# A nanobody against a Haladaptatus DUF7344 protein

## The starting design

The starting design is a nanobody (VHH) that sits across helices, a strand and a loop of its target, a DUF7344 domain-containing protein from Haladaptatus. Every structure here is computed, and every binding outcome is inferred from those models rather than measured.

Target sequence: MAQHQRPSLPLSEACQILSSHYRRQLLCYLQTKDADVANLDELVTHIHKKSKRETTPEQVRILLIHTHIPKLADYGVIEFDRRNKDIRYRDGTKLEDFLELLPAHTHST

Starting nanobody: DVQLVESGGGLVQAGGSLRLSCAASGFTVSEADMYWGRQAPGKGREWVSDIWRDEDSIYYASSVKGRFTISRDNAKNTLYLQMNNLKPEDTALYYCVKAGDMVFQFSGTVWGQGTQVTVSS

In silico complex, binder last:
């Protein structure tokens, strides 16, 4: 079976996904990983460093677990293995494909 | 297969206590990540507390921390939420949730139907 291209998300869904600081940081971090996989704890640490001072790592973890990871998984962007606490970027989309769908990101040289 | 049945709700005076139970069937509670949520009338769902399968990692929403305690009894295959010092703003339908092991699109997450808690002044 030939693989010839991955389906793109509609612009409205890409905008919804990228409307959150947490979801953008999660996706950008996954893009830096060679295997497109990150452990929840390392994601919490990374995202917490970019958060407001009053936000705790525990609050970041809770938002990821109960809001942002489920939303990304529902759109088919990521998969979350709760047994290993691993988040994997799914083949159906790439962060660059999301970014290229947004008007603010089409100006890139 | 997988079912979650909540009980223990009711009407209670402010400052009072209730203990909610979530009887699980079709899976072993010690091998799943579980949580309590609640929904007040006309409001969105609010996460309340988690207990994770490994290491018994336990977390609370800031609005209930210090007042609510999540626990489980593996022999009875039951999840609990002990709610102390109840306030009128705790009034909601409380439900327990089994998180799916692999969260992707049509995940195996299961919700109970909930038990009503009403806190009067």
């Amino acid at each position: 079976m030939a693989q010839h291209q991955r389906p793109s998300l509609p612009l409205s869904e890409a905008c919804q996904i990228l409307s959150s600081h947490y979801r953008r940081q999660l996706l950008c971090y996954l893009q830096t990983k060679d295997a497109d996989v990150a452990n929840l704890d390392e994601l919490v640490t990374h995202i917490h460093k970019k958060s407001k001072r009053e936000t705790t790592p525990e609050q970041v973890r809770i938002l990821l677990i109960h809001t942002h990871i489920p939303k990304l998984a529902d759109y088919g962007v990521i998969e979350f293995d709760r047994r290993n606490k691993d988040i994997r970027y799914r083949d159906g989309t790439k962060l660059e494909d999301f970014l290229e769908l947004l008007p603010a990101h089409t100006h890139s040289t | 297969d997988v079912q979650l049945v909540e009980s223990g709700g009711g009407l209670v005076q402010a400052g009072g206590s209730l203990r909610l139970s979530c009887a699980a069937s079709g899976f072993t509670v010690s091998e799943a990540d579980m949580y309590w949520g609640r929904q007040a009338p006309g409001k969105g769902r609010e996460w309340v507390s988690d207990i994770w399968r490994d290491e018994d990692s336990i977390y609370y929403a800031s609005s209930v921390k210090g007042r609510f305690t999540i626990s489980r009894d593996n022999a009875k295959n039951t999840l609990y939420l002990q709610m102390n010092n109840l306030k009128p703003e705790d009034t909601a339908l409380y439900y327990c949730v089994k998180a799916g092991d692999m969260v992707f699109q049509f995940s195996g997450t299961v919700w109970g139907q909930g038990t009503q808690v009403t806190v009067s002044s």

Residues are numbered sequentially along each chain, not by an antibody scheme.

The binder's CDR3 runs along the target, with Asp101, Val103 and Gln105 forming backbone hydrogen bonds to target Arg82, Phe80 and Ala73, respectively. In CDR1, Asp33 makes a salt bridge to the same Arg82. On the helical side, binder Tyr35, Trp47 and Asp50 surround target His66, binder Tyr59 lies against target Glu58 and Arg61, and framework Lys65 pairs with that glutamate.

Each variant is compared with the working design, the best one so far.

## Phe104 to Trp

Binder Phe104, in CDR3, rests against target Gly76, Ile78, Glu79 and Arg90. Changing it to Trp is expected to reduce affinity, so Phe stays. The variant cannot be placed reliably on the target, perhaps because the larger indole ring fits this surface poorly.

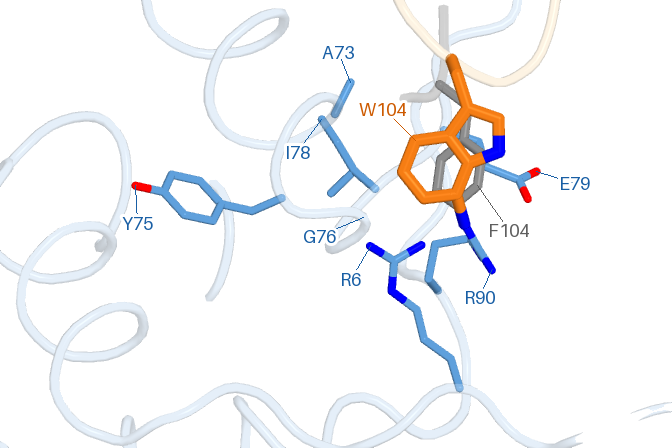
Phe104 to Trp near target Gly76, Ile78, Glu79 and Arg90, with the old side chain gray, the new one orange and target residues blue. Here and below, any dashes link polar atoms that lie close in one sampled model; the text follows the consensus of the predictions, so the two can differ.

## Trp52 to Met

In CDR2, Met replaces Trp52, whose ring contacts target Leu40, Ile65 and Lys85. The mutation is expected to enhance affinity and enters the working design. Met52 keeps only the Ile65 contact, while binder Arg53 loses its close approach to the like charge of target Arg82. Relief of that repulsion may outweigh the lost packing.

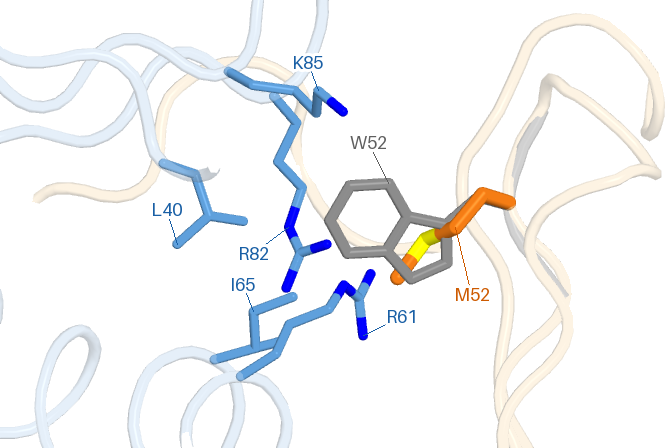
Trp52 to Met, with target Leu40, Ile65, Arg82 and Lys85.

## Glu55 to Gly

Binder Glu55, also in CDR2, has no steady contact with the target. With Gly in its place, predicted affinity rises, and the mutation is carried forward alongside Met52. Gly55 makes no steady contact either, so contacts do not explain the gain. Glycine may let the loop turn more easily.

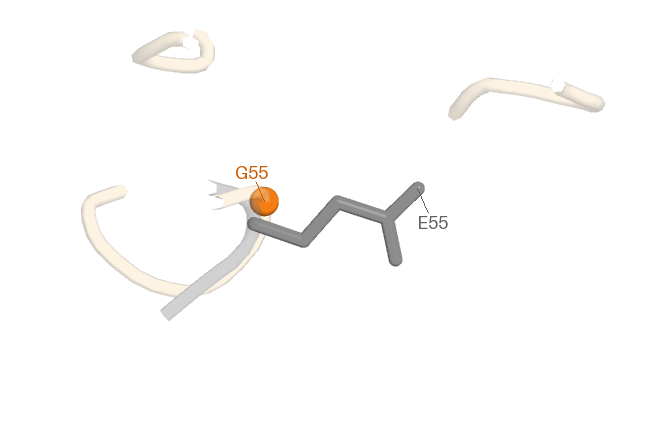
Glu55 to Gly, with no target residue near enough to draw.

## Asp50 to Gln

Asp50 of CDR2 lies against target His66 and hydrogen bonds to it. A large reduction in affinity is expected when it becomes Gln, and the working design keeps Asp. No dependable binding pose emerges. Gln is longer and uncharged, and either difference could upset the pairing with the histidine.

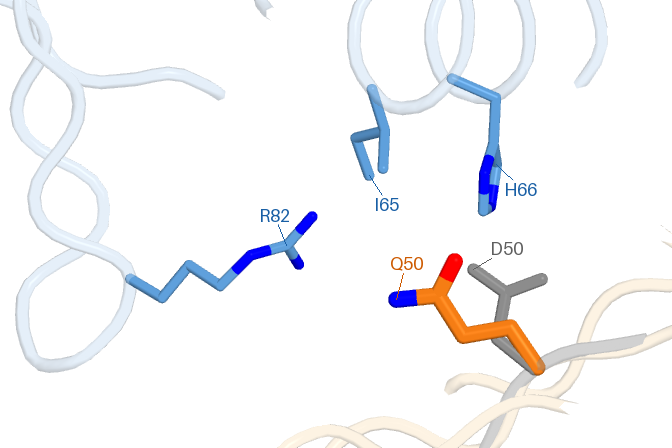
Asp50 to Gln, overlaid on the earlier pose beside target Ile65, His66 and Arg82.

## Arg53 to Trp

This variant puts Trp in place of CDR2 Arg53, which in the working design leans on target Arg82 and Arg83. It is expected to reduce affinity sharply and is set aside. Its placement is too uncertain to show new contacts, but a rigid, bulky ring may be hard to accommodate beside this charged loop.

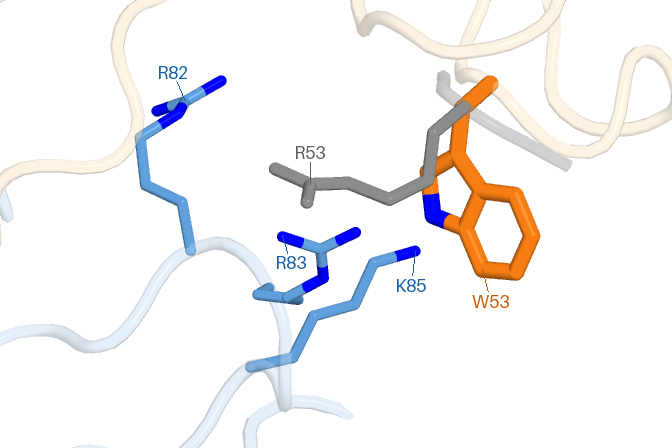
Arg53 to Trp, with target Arg82, Arg83 and Lys85.

## Met102 to Arg

Met102 in CDR3 lies across target Glu79 and Asp81, and here becomes Arg. Predicted affinity falls steeply, so Met is retained. The model offers no trustworthy complex, even though a positive charge looks well matched to these acids. Methionine's packing may matter more here than a possible salt bridge.

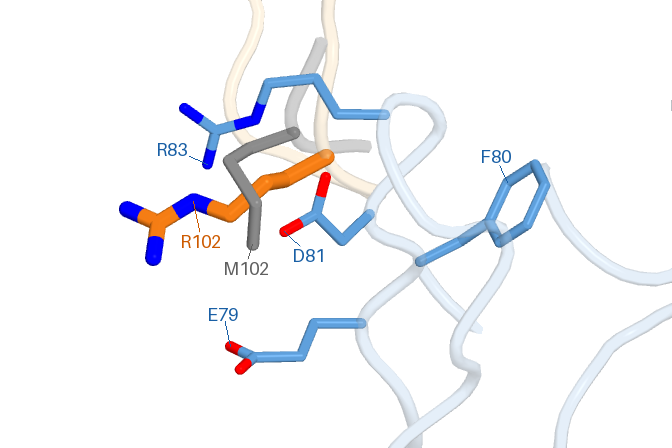
Met102 to Arg, overlaid on the earlier pose near target Glu79, Phe80, Asp81 and Arg83.

## Arg53 to Pro and Val103 to Tyr

Binder Arg53, touching target Arg82 and Arg83, becomes Pro. Binder Val103, which contacts target Phe80 and Arg82 and bonds to the Phe80 backbone, becomes Tyr. Together they are expected to reduce affinity greatly, and neither is kept. The binding pose becomes uncertain. Proline could distort CDR2, or tyrosine could crowd the strand pairing, but the effects cannot be separated.

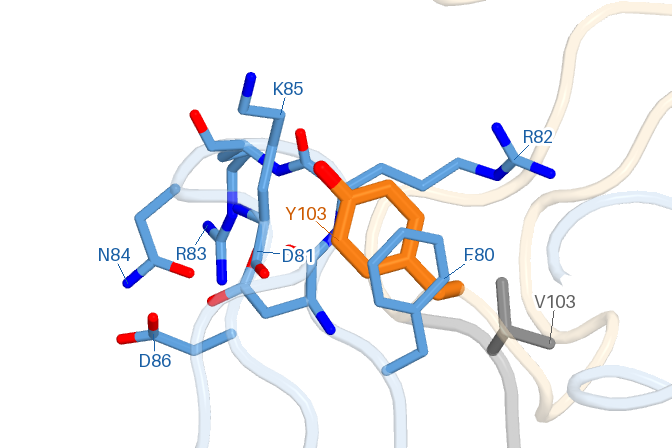
Val103 to Tyr, overlaid on the earlier pose along target Phe80 through Asp86.

## Asp50 to Thr

Thr now replaces binder Asp50, the hydrogen-bond partner of target His66. The expected result is much lower affinity, leaving the working design unchanged. No reliable arrangement is predicted. Threonine can form hydrogen bonds, but its neutral hydroxyl probably cannot stand in for the carboxylate.

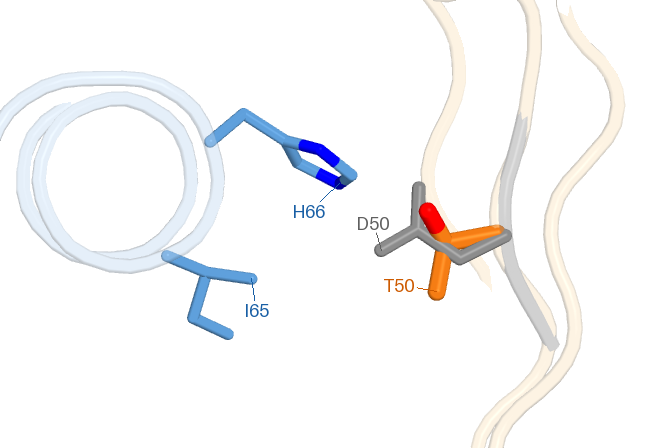
Asp50 to Thr, overlaid on the earlier pose beside target Ile65 and His66.

## Met52 to Trp and Gly100 to Pro

Binder Met52, by now only grazing target Ile65 and Arg82, returns to Trp. In CDR3, Gly100, which brushes target Arg82, becomes Pro. The pair is expected to enhance affinity, and the working design now carries Trp52, Gly55 and Pro100.

Trp52 again covers target Leu40, Ile65 and Lys85, while Pro100 still only skims Arg82. Restored packing, a stiffer CDR3 or both could account for the gain. Since Met was favored over Trp earlier, the value of Trp may depend on its surroundings, and neither mutation can take the credit alone.

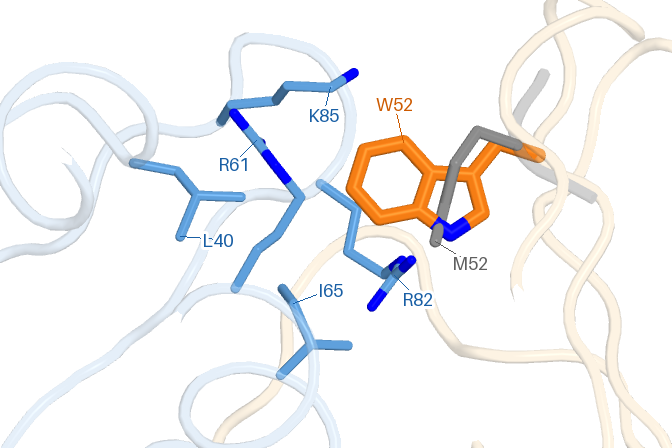
Met52 to Trp, with target Leu40, Ile65, Arg82 and Lys85.

## Arg53 to Asp and Phe104 to Val

Asp replaces binder Arg53, now resting on target Arg83, and Val replaces binder Phe104, against target Gly76, Ile78, Glu79 and Arg90. Affinity is expected to drop far below that of the working design, so both mutations are discarded. Without a credible pose, the cause is unclear: it could be the charge reversal, the loss of the ring or their combination.

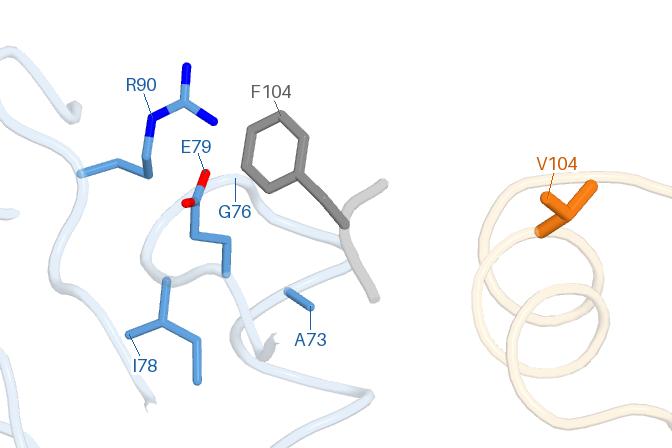
Phe104 to Val, overlaid on the earlier pose near target Gly76, Ile78, Glu79 and Arg90.

## Asp50 to Asn

Binder Asp50, hydrogen bonded to target His66, is changed to its amide counterpart, Asn. This is expected to reduce affinity severely, and Asp remains. The nanobody has no well-defined placement. Asn preserves the size of Asp, so this result, with those for Gln and Thr, suggests that the charged carboxylate itself matters.

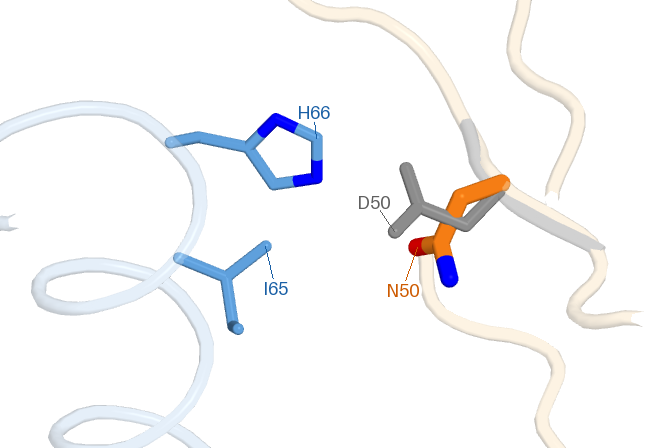
Asp50 to Asn, overlaid on the earlier pose beside target Ile65 and His66.

## Val103 to Thr and Gln105 to Gly

In CDR3, Val103 becomes Thr and Gln105 becomes Gly. Besides their backbone bonds, the valine contacts target Phe80 and Arg82, and the glutamine contacts target Gly76. A large loss of affinity is predicted, and the variant is dropped.

The backbone bonds to target Phe80 and Ala73 survive. However, Thr103 loses Arg82, Gly105 loses Gly76, and binder Phe104 parts from target Ile78. Backbone pairing alone seems insufficient without the surrounding packing, though either mutation could be responsible.

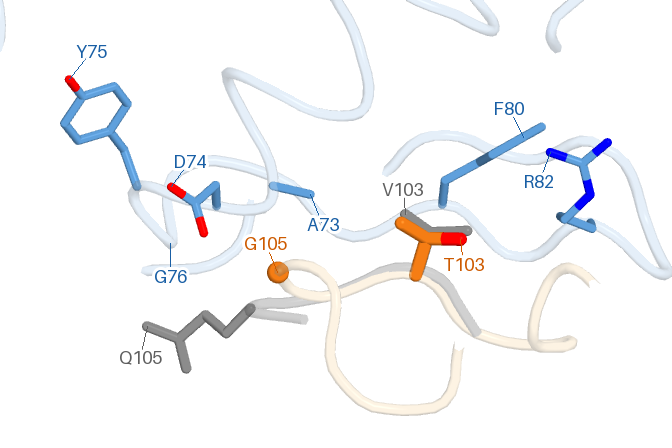
Val103 to Thr and Gln105 to Gly, with target Ala73, Gly76, Phe80 and Arg82.

## Asp33 to Glu

Asp33 in CDR1, salt-bridged to target Arg82, is lengthened to Glu. The change is expected to reduce affinity substantially and is not adopted. Glu33 still touches Arg82, and binder Trp52 now does too, but the salt bridge is gone. The extra methylene probably carries the charge out of position.

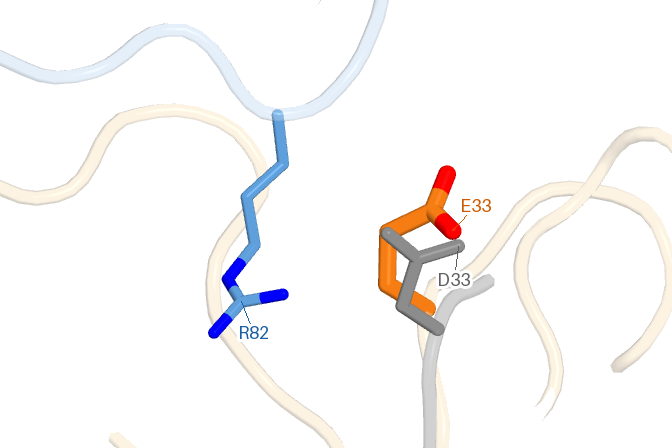
Asp33 to Glu beside target Arg82.

## Phe104 to His

Here His takes the place of binder Phe104, next to target Gly76, Ile78, Glu79 and Arg90. Modelled affinity is much reduced, so the working design keeps Phe. As with Trp, the complex is too uncertain to read. Aromatic character alone appears insufficient, and the polar imidazole may find no suitable partners here.

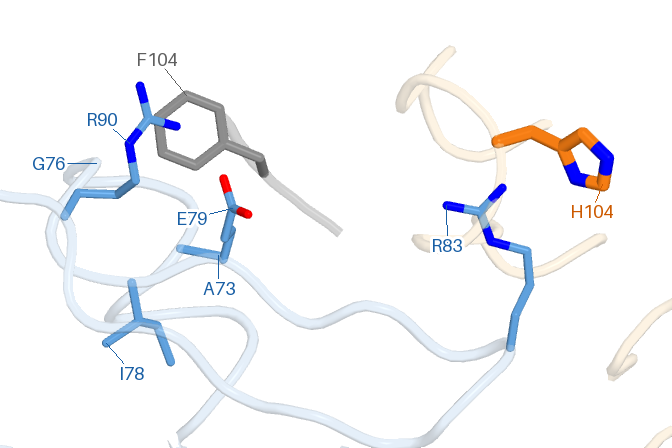
Phe104 to His, overlaid on the earlier pose near target Gly76, Ile78, Glu79 and Arg90.

## Gln105 to Ser

Binder Gln105, which contacts target Gly76 and bonds to the backbone of target Ala73, is shortened to Ser. The mutation is expected to reduce affinity sharply, and Gln stays. Ser105 loses the backbone bond and only brushes target Ala73 and Asp74, while binder Phe104 comes away from target Gly76, Ile78 and Arg90. Gln may help seat this stretch of CDR3, which would also fit the variant containing Gly105.

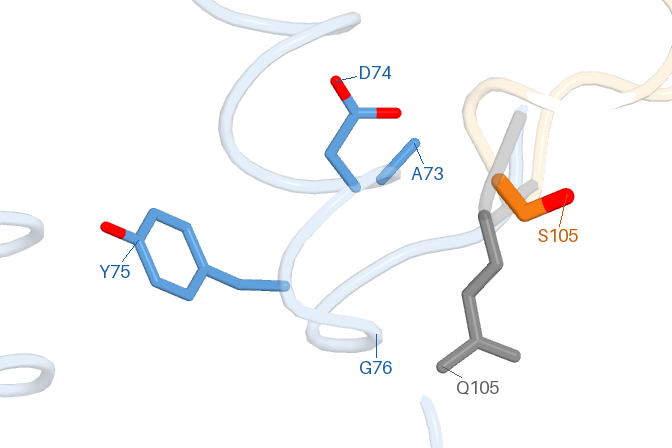
Gln105 to Ser, with target Ala73, Asp74, Tyr75 and Gly76.

## Phe104 to Thr

Binder Phe104, with its ring against target Gly76, Ile78, Glu79 and Arg90, becomes Thr. Affinity is expected to stay about the same, and the working design stands. Thr104 retains only Glu79. Elsewhere, binder Gln105 gains contact with target Asp74, binder Met102 loses target Glu79, and binder Arg53 nears the like charge of target Arg83. These shifts do not readily explain the tolerance, but they suggest that the ring's broad contact is not essential.

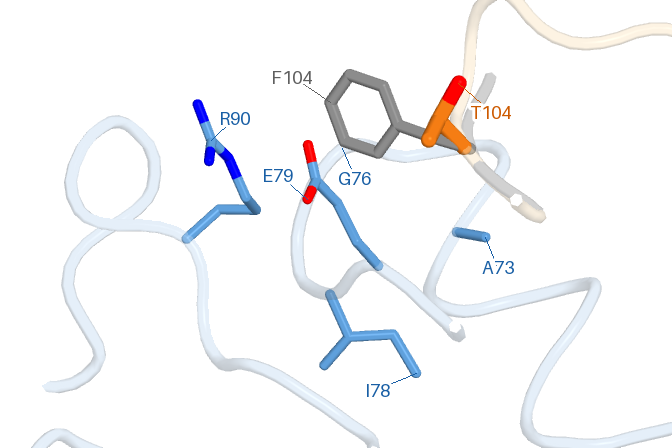
Phe104 to Thr, with target Gly76, Ile78, Glu79 and Arg90.

## The final design

The best design overall differs from the start by Glu55 to Gly and Gly100 to Pro, with position 52 back at Trp.

Final nanobody: DVQLVESGGGLVQAGGSLRLSCAASGFTVSEADMYWGRQAPGKGREWVSDIWRDGDSIYYASSVKGRFTISRDNAKNTLYLQMNNLKPEDTALYYCVKAPDMVFQFSGTVWGQGTQVTVSS

Its affinity is expected to be far higher than that of the starting design, and its interface is predicted with moderate confidence. Neither new residue makes substantial contact with the target, so they may act through loop shape. Relative to the start, binder Arg53 rests on target Arg83 and is clear of the charge of Arg82, binder Tyr59 also reaches target Ile62, and binder Phe106 meets target Asp74.

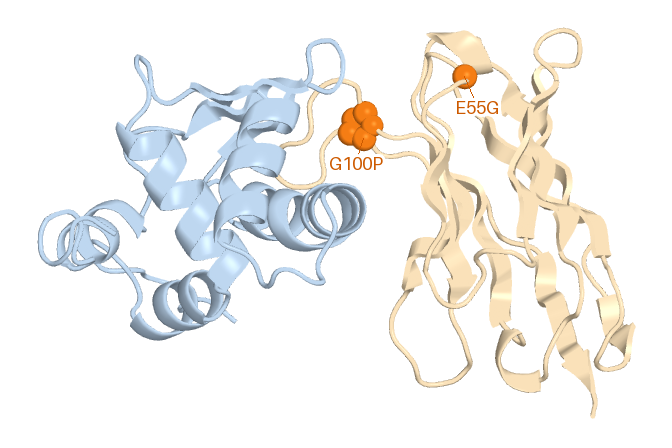
The final complex, with the target pale blue, the binder pale orange and the side chains changed by Glu55 to Gly and Gly100 to Pro as orange spheres.

## What this target wants from a binder

The predictions favor short, precisely placed acids on the binder: Asp33 against target Arg82, and Asp50 against target His66, flanked by the binder's aromatic Tyr35 and Trp47. Lengthening Asp33 or neutralizing Asp50 carries a large predicted cost.

They also favor a CDR3 that pairs with the target backbone at Ala73, Phe80 and Arg82. Flexible, nonpolar Met is preferred to Arg at binder position 102, and the longer Gln to Ser at 105. Compact, nonpolar Val is the safest choice at 103, although it was only changed alongside other mutations. Position 104 accepts Phe or Thr but disfavors Trp and His.

In CDR2, hydrophobic Trp or Met at 52 can cover target Ile65, while Trp at 53 is best avoided. Overall, the predictions favor preserving the main contacts and adjusting the loops around them, as with Gly55 and with Pro100 in the company of Trp52.